The starting design is an 87-residue minibinder that lays four strands against a helix and nearby loops of its target, 1-deoxy-D-xylulose-5-phosphate synthase from Campylobacterales. All structures and binding outcomes described here are computed rather than measured.

Target sequence: MHDVGIMSLPVKFAIDRAGIVGEDGETHQGLLDIAYLRPIPHMVLLAPRDNATLKQAIYFANQYNQGPCAFRYPRGAFLLPDGVFGAKPYTLGKCEWLQEGGKILLVGYGNGVGRAYATLKLLEAEGLKVGLLDLCFLKPLDSALKEILPRYSKIYVFSDSYLMGGVGSALLEFLGGGVCLKSFEVGDLYVLHGNTTLVERSLKIDPQSLAQEILKDNP

Starting binder: SVVREYPVRVRDLDDDDDDAEIEGELLFIVPEDDADADDFDDGAVFPAFLLLDDGRTMQARATALRGGREWLVVDRDGRRYRAVVIN

Co-folded model of the target and the binder:
Amino acid sequence: MHDVGIMSLPVKFAIDRAGIVGEDGETHQGLLDIAYLRPIPHMVLLAPRDNATLKQAIYFANQYNQGPCAFRYPRGAFLLPDGVFGAKPYTLGKCEWLQEGGKILLVGYGNGVGRAYATLKLLEAEGLKVGLLDLCFLKPLDSALKEILPRYSKIYVFSDSYLMGGVGSALLEFLGGGVCLKSFEVGDLYVLHGNTTLVERSLKIDPQSLAQEILKDNP
Amino acid sequence: SVVREYPVRVRDLDDDDDDAEIEGELLFIVPEDDADADDFDDGAVFPAFLLLDDGRTMQARATALRGGREWLVVDRDGRRYRAVVIN
């Protein structure tokens, strides 16, 4: 079973349709991603990276009255310890830049941020400087990404859970192509700069294996 | 509605280890009329989240005890926690 819960606030959540995805929490594991949620009118979907940002998501969802709002959190513990990055209140449709880097960007959401951070530390130990971005919102995506992401030589997407996919494809659709993007998500496919290049199956999903993959891609 | 939050020390009432405590935060949702309440009637129940310092998060219902200085927290699996408000 997929261990990511989609939660609604008691009365408000029912009115805001947040239960569309997470009513039972068990039905569409690994496929409850932005590709399935994008057709839902006015849906707002948050994916906090740690307990501090989860608290901010609870505050945001409680105050948000313009439509359905849902946030995701793992059934177990977040991988990213509190205090690694500060937490700020969410602004609708805004991502958060966690670390500057060179021409390579790691993009995460939910527990993908923790895995991306662990991978980043390993890459830095090998002399490769990379950036780190928290998507924060799976819908709406931050419109600034259309200007920022094409500036990178390579983008790596780290999902909330290894059974969840589709965010890489959603980003490519949102950007209209023109980026070189690789996703570490089960069953994901994506287009690199106008061509479909890579299927990420059977990859070792620990940060050391992911760092080795990135180092091989960027000698 | 309004989100309230307390720092808490938490004991898992269904764990055999009586000495095991962990700190965290109790977030609970109250009607607007209770936004600034300093205490709560014993037995009052609110939707809640328990965010533990080890990174665990549970959706729960929280029942006020001792005027809100202590809470019985029951998660969606029925597991029970005692949360004591700390300064």
């Amino acid at each position: 079973m997929h261990d990511v819960g989609i939660m609604s606030l008691p009365v408000k959540f029912a009115i805001d349709r947040a239960g569309i995805v997470g009513e039972d929490g068990e039905t569409h594991q690994g496929l409850l991603d932005i590709a399935y949620l994008r057709p839902i009118p006015h849906m707002v979907l948050l994916a906090p990276r740690d307990n501090a940002t989860l608290k901010q998501a609870i505050y945001f969802a409680n105050q948000y009255n313009q439509g359905p709002c849902a946030f995701r959190y793992p059934r177990g513990a977040f991988l990213l310890p509190d205090g690694v990055f500060g937490a700020k209140p969410y602004t609708l449709g805004k991502c958060e830049w966690l670390q500057e880097g060179g021409k390579i960007l790691l993009v995460g959401y939910g527990n993908g941020v923790g895995r991306a951070y662990a991978t980043l530390k390993l890459l830095e130990a090998e002399g490769l400087k990379v950036g780190l971005l928290d998507l924060c919102f799976l819908k709406p995506l931050d419109s600034a990404l259309k200007e920022i992401l094409p500036r990178y030589s390579k983008i790596y997407v780290f999902s909330d859970s290894y059974l969840m996919g589709g965010v890489g494809s959603a980003l490519l659709e949102f950007l209209g192509g023109g980026v070189c993007l690789k996703s570490f998500e089960v069953g994901d496919l994506y287009v690199l700069h106008g061509n479909t290049t890579l299927v990420e199956r059977s990859l070792k999903i620990d940060p050391q294996s992911l760092a080795q993959e990135i180092l091989k891609d960027n000698p | 509605s309004v989100v309230r939050e307390y720092p808490v020390r938490v004991r898992d009432l269904d764990d055999d280890d009586d000495d095991a405590e962990i700190e965290g935060e109790l977030l609970f949702i109250v009607p607007e009329d209770d936004a600034d309440a300093d205490d709560f009637d014993d037995g009052a129940v609110f939707p809640a989240f328990l965010l533990l310092d080890d990174g665990r998060t549970m959706q729960a219902r929280a029942t006020a005890l001792r005027g809100g200085r202590e809470w019985l927290v029951v998660d969606r699996d029925g597991r029970r926690y005692r949360a004591v408000v700390i300064n």

The binder's Val3, Leu27, Phe49 and Leu51 form a nonpolar surface along the target helix that carries Asn51, Lys55, Ile58, Tyr59 and Asn62. Binder Glu5 and Glu25 both form salt bridges with target Lys55. On the fourth strand, binder Thr57 rests against target Leu54 and Tyr73, while Gly55 pairs its backbone with that of target Phe78.

Is Ala20Glu, in a binder loop with no lasting target contact, harmful or helpful? Neither, apparently, as predicted binding is about the same. The pose shifts, but the glutamate finds no steady partner either. The starting sequence remains the working design.

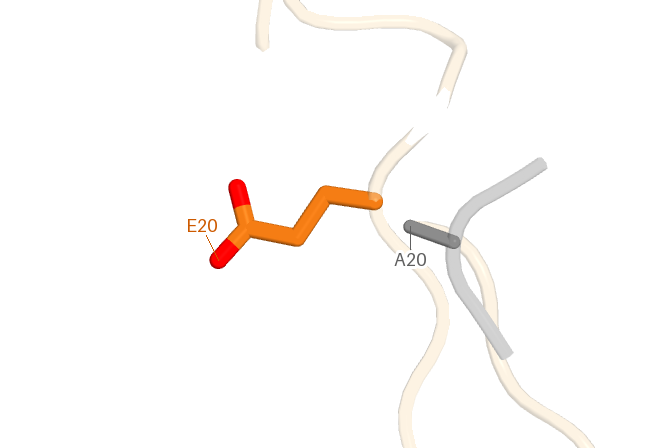
Ala20Glu, with no target residue close enough to draw; close-ups show the old side chain in gray, the new in orange and target residues in blue. These views use one predicted model apiece and draw its polar contacts as dashes; a bond that most other predictions lack is treated as absent in the text.

On the binder's first strand, Val3 lies against target Tyr59 and Asn62. Would you rate Val3Phe as positive, negative or null for affinity? Strongly negative, by prediction. The ring keeps both neighbours and reaches target Ile58, which binder Leu27 no longer touches. Target Tyr73 also loses binder Thr57 while gaining a hydrogen bond from binder Gln59. The larger side chain probably disturbs the surrounding fit.

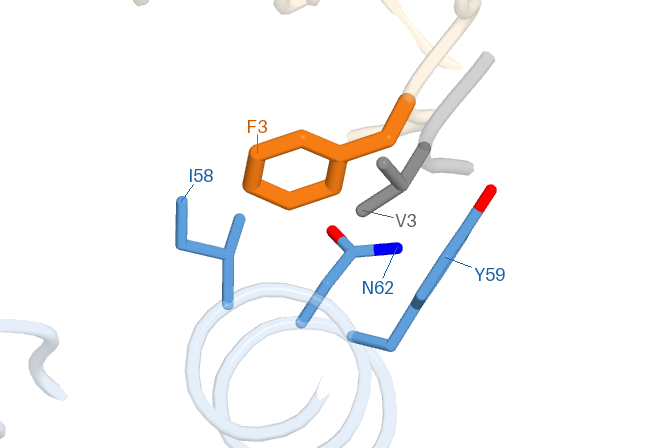
Val3Phe beside target Ile58, Tyr59 and Asn62.

Any binding penalty from Val3Met, which swaps that same valine for a flexible chain? Yes, a large predicted penalty. Methionine touches target Ile58 and Tyr59 but gives up Asn62, and binder Leu27 again loses Ile58. Flexibility does not seem to make up for the extra length.

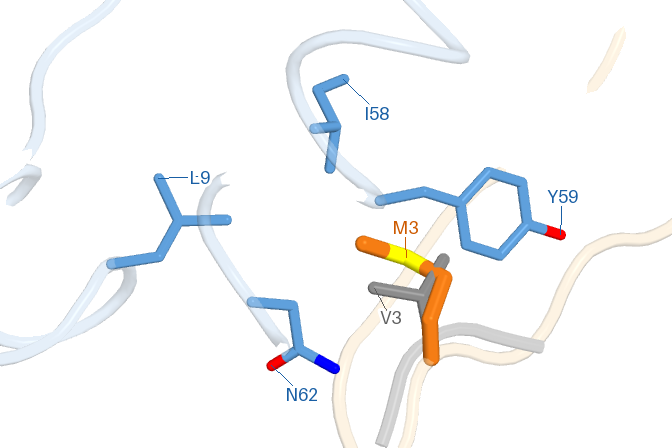
Val3Met with target Leu9, Ile58, Tyr59 and Asn62.

Binder Leu27, on the second strand, nestles against target Lys55 and Ile58. How does Leu27Gln affect recognition of the target? Predicted recognition suffers badly. The variant has no reliable pose, so its contacts are unknown. A polar amide is probably a poor replacement for hydrocarbon beside an isoleucine.

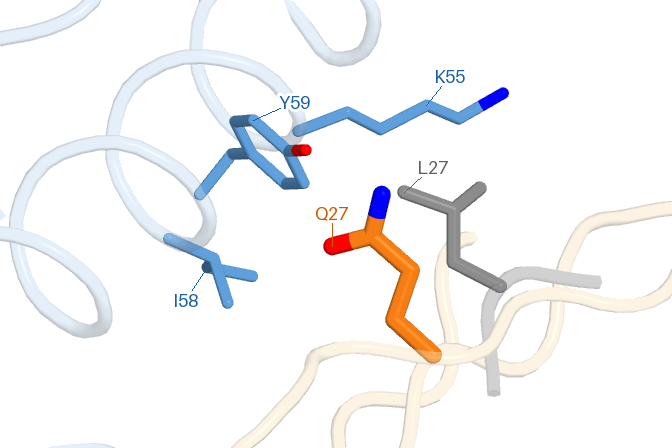
Leu27Gln near target Lys55, Ile58 and Tyr59.

Suppose Gly55Asn were present, where the binder's fourth strand hydrogen-bonds to the backbone of target Phe78. Would this make a poorer binder? No, it is predicted to be about as good as before. The backbone bond survives, plausibly because it needs no particular side chain, and binder Gln59 gains a hydrogen bond to target Tyr73. The working design keeps its glycine.

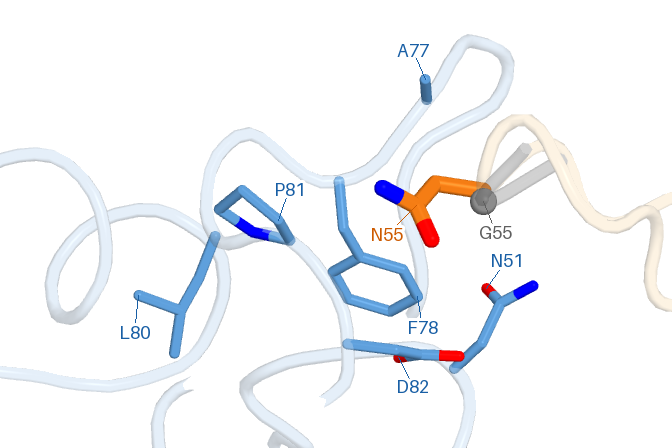
Gly55Asn with target Asn51, Ala77 and Phe78.

Binder Glu25, on the second strand, both leans on target Lys55 and pairs with its charge. Is Glu25Phe harmful or helpful? Neither, the prediction suggests, and it is not adopted. The salt bridge goes, but the ring still lies against the lysine. Binder Val3 now reaches target Ile58 and binder Leu51 reaches target Leu54, so added packing may offset the loss.

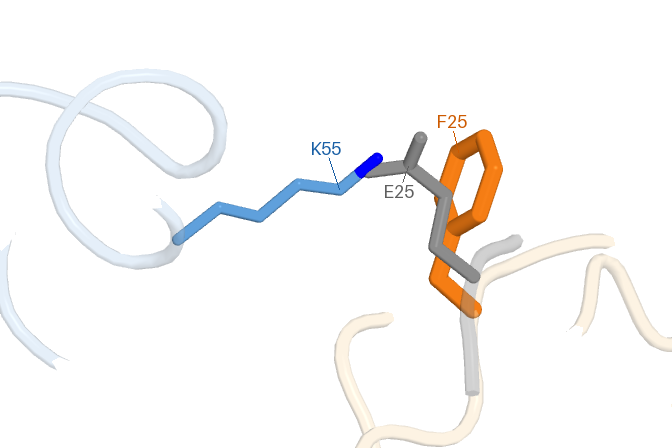
Glu25Phe next to target Lys55.

From the first strand, binder Glu5 makes its own salt bridge to target Lys55 and touches Tyr59. Is Glu5Leu positive, negative or null for predicted affinity? Null, most likely, so the glutamate stays. Leucine only grazes those two residues, while binder Val3 picks up target Ile58. This bridge also seems dispensable, at least with the other acid in place.

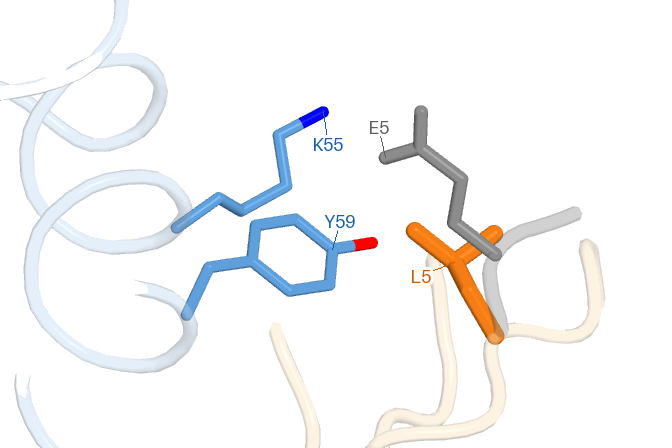
Glu5Leu beside target Lys55 and Tyr59.

Any binding penalty from Glu25Asp, which shortens the second-strand acid paired with target Lys55? None; it is a predicted bonus, and this variant becomes the working design. Aspartate retains both the salt bridge and the packing. Binder Phe49 gains contact with target Ala14, as does binder Leu51 with target Leu54. The shorter acid may let the sheet settle more snugly while still meeting the lysine's charge.

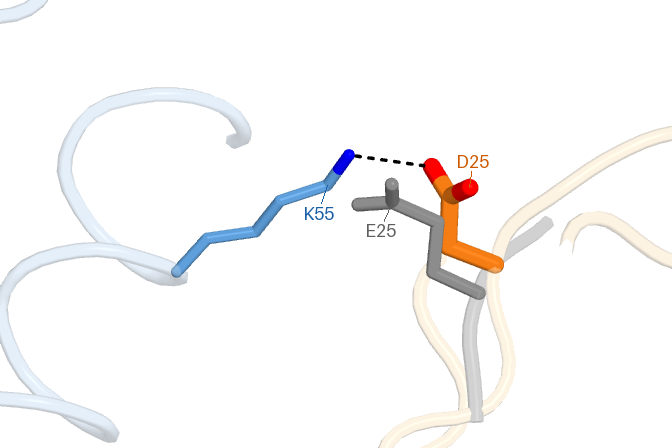
Glu25Asp next to target Lys55.

In the working design, binder Arg76 reaches from a loop to form a salt bridge with target Asp16. What does Arg76His do to recognition? Modelled recognition looks essentially the same, and the arginine stays. Histidine hydrogen-bonds to Asp16 instead, which suggests that a full charge pair is not essential here.

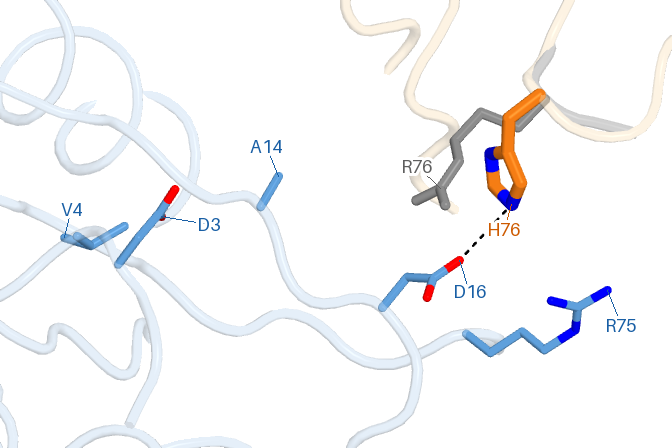
Arg76His with target Ala14, Asp16 and Arg75.

Suppose Arg76Asn put a short amide in place of that partner of target Asp16. Would binding be poorer? No, it is expected to be about as good, and the working design is unchanged. Asparagine has no lasting hold on the target, while binder Val3 gains target Ile58. The bridge may be worth little because water competes for both charges.

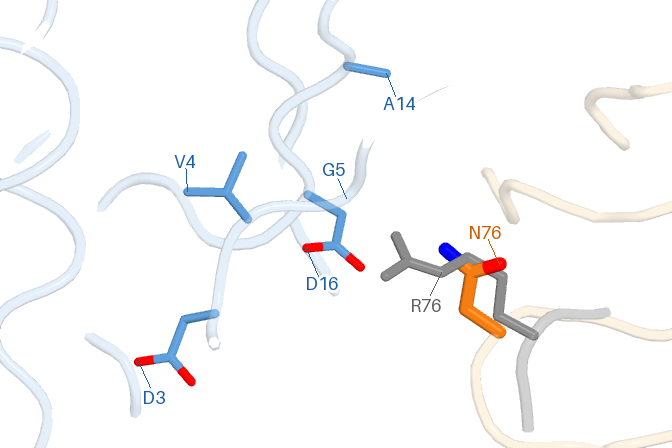
Arg76Asn near target Asp3, Val4 and Asp16.

Back at binder Val3, the neighbour of target Tyr59 and Asn62, is Val3Tyr harmful or helpful? Very harmful, according to the prediction. Tyrosine lies against target Ile58 and Tyr59, and binder Leu27 once more loses Ile58. Hydrogen bonds from binder Ser1 to target Asn62 and from binder Glu5 to target Tyr59 also go. New contacts, including binder Ile29 on target Asn62 and a backbone bond from binder Thr57 to target Gly76, do not compensate. All three larger residues seem to intrude on the leucine's space.

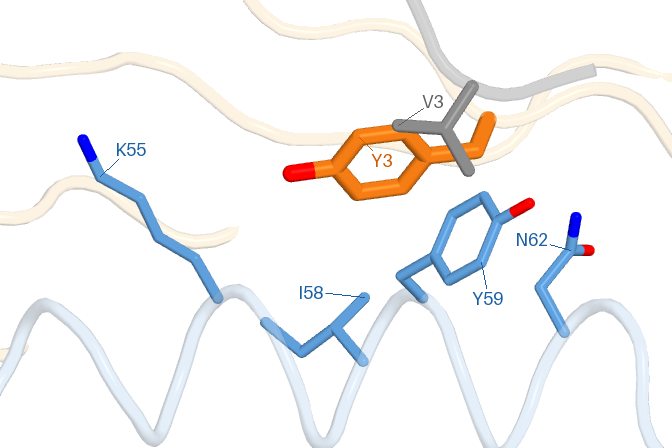
Val3Tyr among target Lys55, Ile58, Tyr59 and Asn62.

Arg76Gln offers a longer amide where the binder's arginine pairs with target Asp16. Would you call it positive, negative or null? Null for computed affinity, so it is set aside. Glutamine only brushes target Asp16 and Tyr73, and binder Val3 gains target Ile58. As with histidine and asparagine, little appears to depend on this loop position.

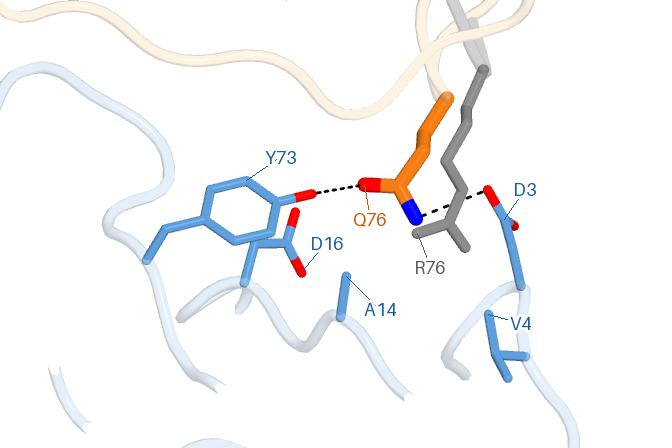
Arg76Gln with target Ala14, Asp16 and Tyr73.

Binder Thr57 sits on the fourth strand against target Leu54 and Tyr73. Any penalty from Thr57Ala? None; predicted binding improves, and the mutation joins Glu25Asp in the working design. Alanine makes only glancing contact with target Asn51, Leu54, Tyr73 and Pro74, but binder Arg56 recovers a backbone hydrogen bond to target Asn51 that the starting design had. Removing the branched side chain may help the strand lie more comfortably.

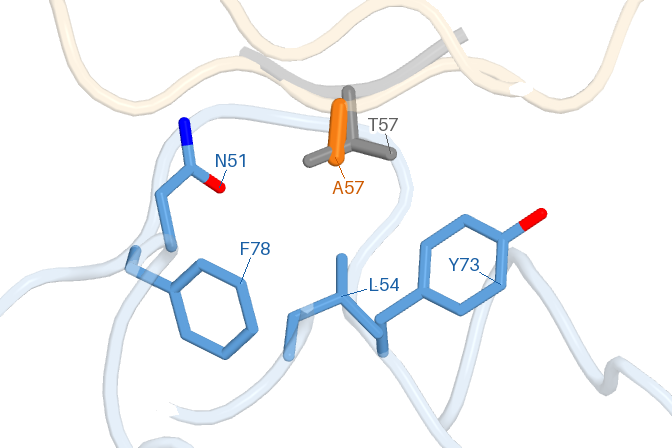
Thr57Ala beside target Asn51, Leu54, Tyr73 and Phe78.

Binder Glu5 now rests on target Lys55, pairs with its charge and hydrogen-bonds to target Tyr59. How is recognition affected by Glu5Arg? It is predicted to suffer greatly. No trustworthy pose emerges. Since neutral leucine is tolerated here in the starting design, the likely trouble is a long, positive side chain beside the lysine, more than the missing acid.

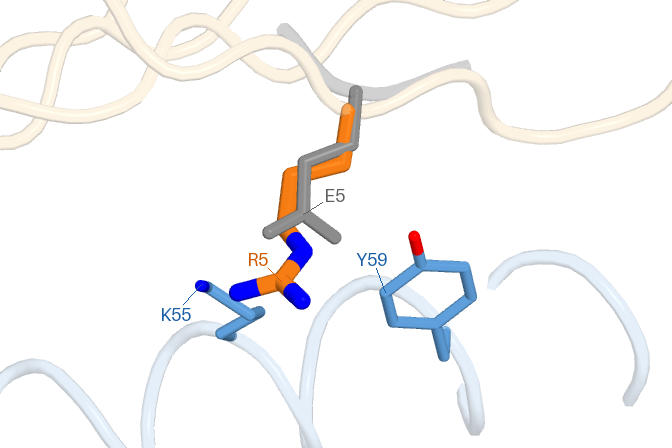
Glu5Arg laid onto the earlier design's pose, with target Lys55 and Tyr59.

Suppose Phe28Leu were present, at a second-strand position with no steady target contact. Would the binder be poorer for it? No, predicted binding is about as good, and the phenylalanine stays. Leucine finds no partner either. Side chains alternate faces along a strand, so this neighbour of binder Leu27 probably points away from the interface.

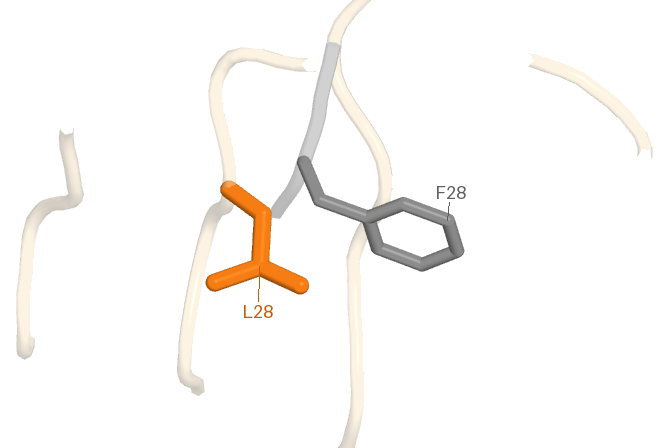
Phe28Leu, with no target residue near enough to draw.

On the third strand, binder Phe49 fits among target Ala14, Ile58, Phe71 and Tyr73. Is Phe49Arg harmful or helpful? Severely harmful, it appears from the prediction. The variant cannot be placed on the target with confidence. Arginine would probably have to bury its charge in a largely nonpolar patch that suits an aromatic ring.

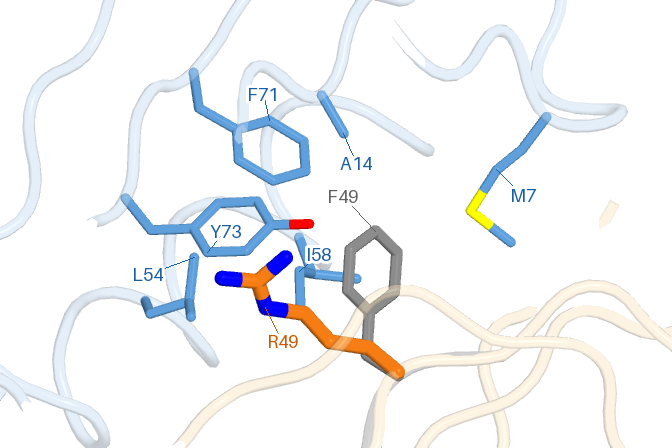
Phe49Arg laid onto the earlier design's pose, with target Ala14, Ile58, Phe71 and Tyr73.

Binder Asp39 lies in a loop and has no regular target partner. Does Asp39Glu rate as positive, negative or null? Most likely null for predicted affinity, and it is not carried forward. Glutamate also goes unpartnered. The pose shifts and binder Phe49 loses target Ala14, changes that the loop's contacts do not explain.

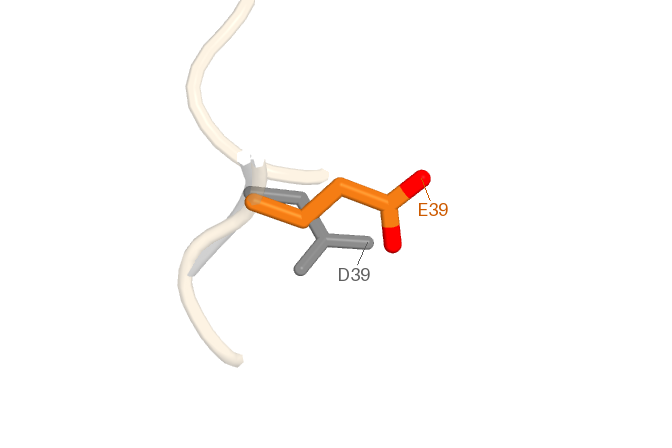
Asp39Glu, with the old binder laid onto the new pose and no target residue close enough to draw.

Binder Leu51, on the third strand, lies against target Asn51, Leu54 and Lys55. Any binding penalty from Leu51Tyr? Yes, a heavy one is predicted. Tyrosine keeps those neighbours, adds target Ile58 and hydrogen-bonds to the backbone of Lys55. However, binder Glu5 stops packing against that lysine, binder Leu52 loses its backbone bond to target Asn51, and binder Gly55 trades its bond to target Phe78 for one to Asn51. The bulky ring probably gains its own contacts by pushing nearby strands out of position.

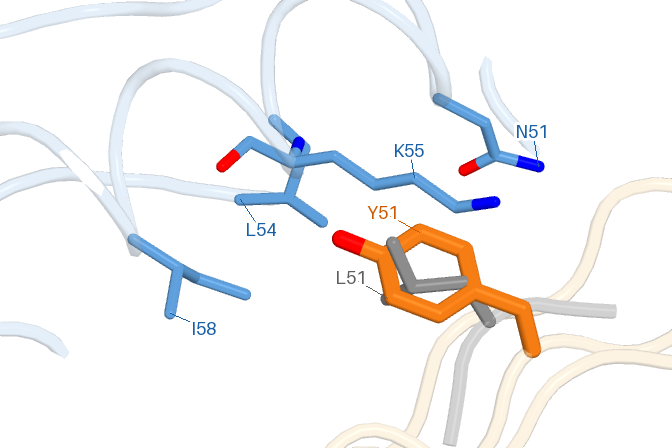
Leu51Tyr among target Asn51, Leu54, Lys55 and Ile58.

The best design overall is Glu25Asp/Thr57Ala, which has a confidently modelled interface and is predicted to bind far better than the start.

Final binder: SVVREYPVRVRDLDDDDDDAEIEGDLLFIVPEDDADADDFDDGAVFPAFLLLDDGRAMQARATALRGGREWLVVDRDGRRYRAVVIN

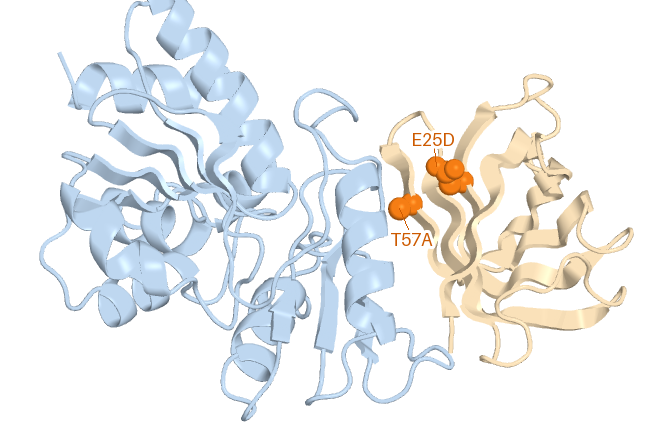
The final complex, with the target in pale blue, the binder in pale orange and the side chains changed by Glu25Asp/Thr57Ala as orange spheres.

For this target, the predictions favor a closely fitted nonpolar surface around its Ile58: a small valine at binder position 3, leucines at 27 and 51, and phenylalanine at 49. Beside target Lys55 they favor a short aspartate at binder position 25, with glutamate retained at 5, although either starting acid can individually give way to a nonpolar residue. Alanine is preferred to threonine at binder position 57, probably because it eases backbone hydrogen bonding in the stretch that meets target Asn51 and Phe78. Binder positions 20, 28, 39, 55 and 76 accept the mutations tried without benefit.

The predictions argue against extra bulk at binder positions 3 and 51, polar or charged groups at 27 and 49, and a positive charge at 5. A side chain that touches more of this target can still lower predicted binding, so each mutation is best judged by what happens to its neighbours as well.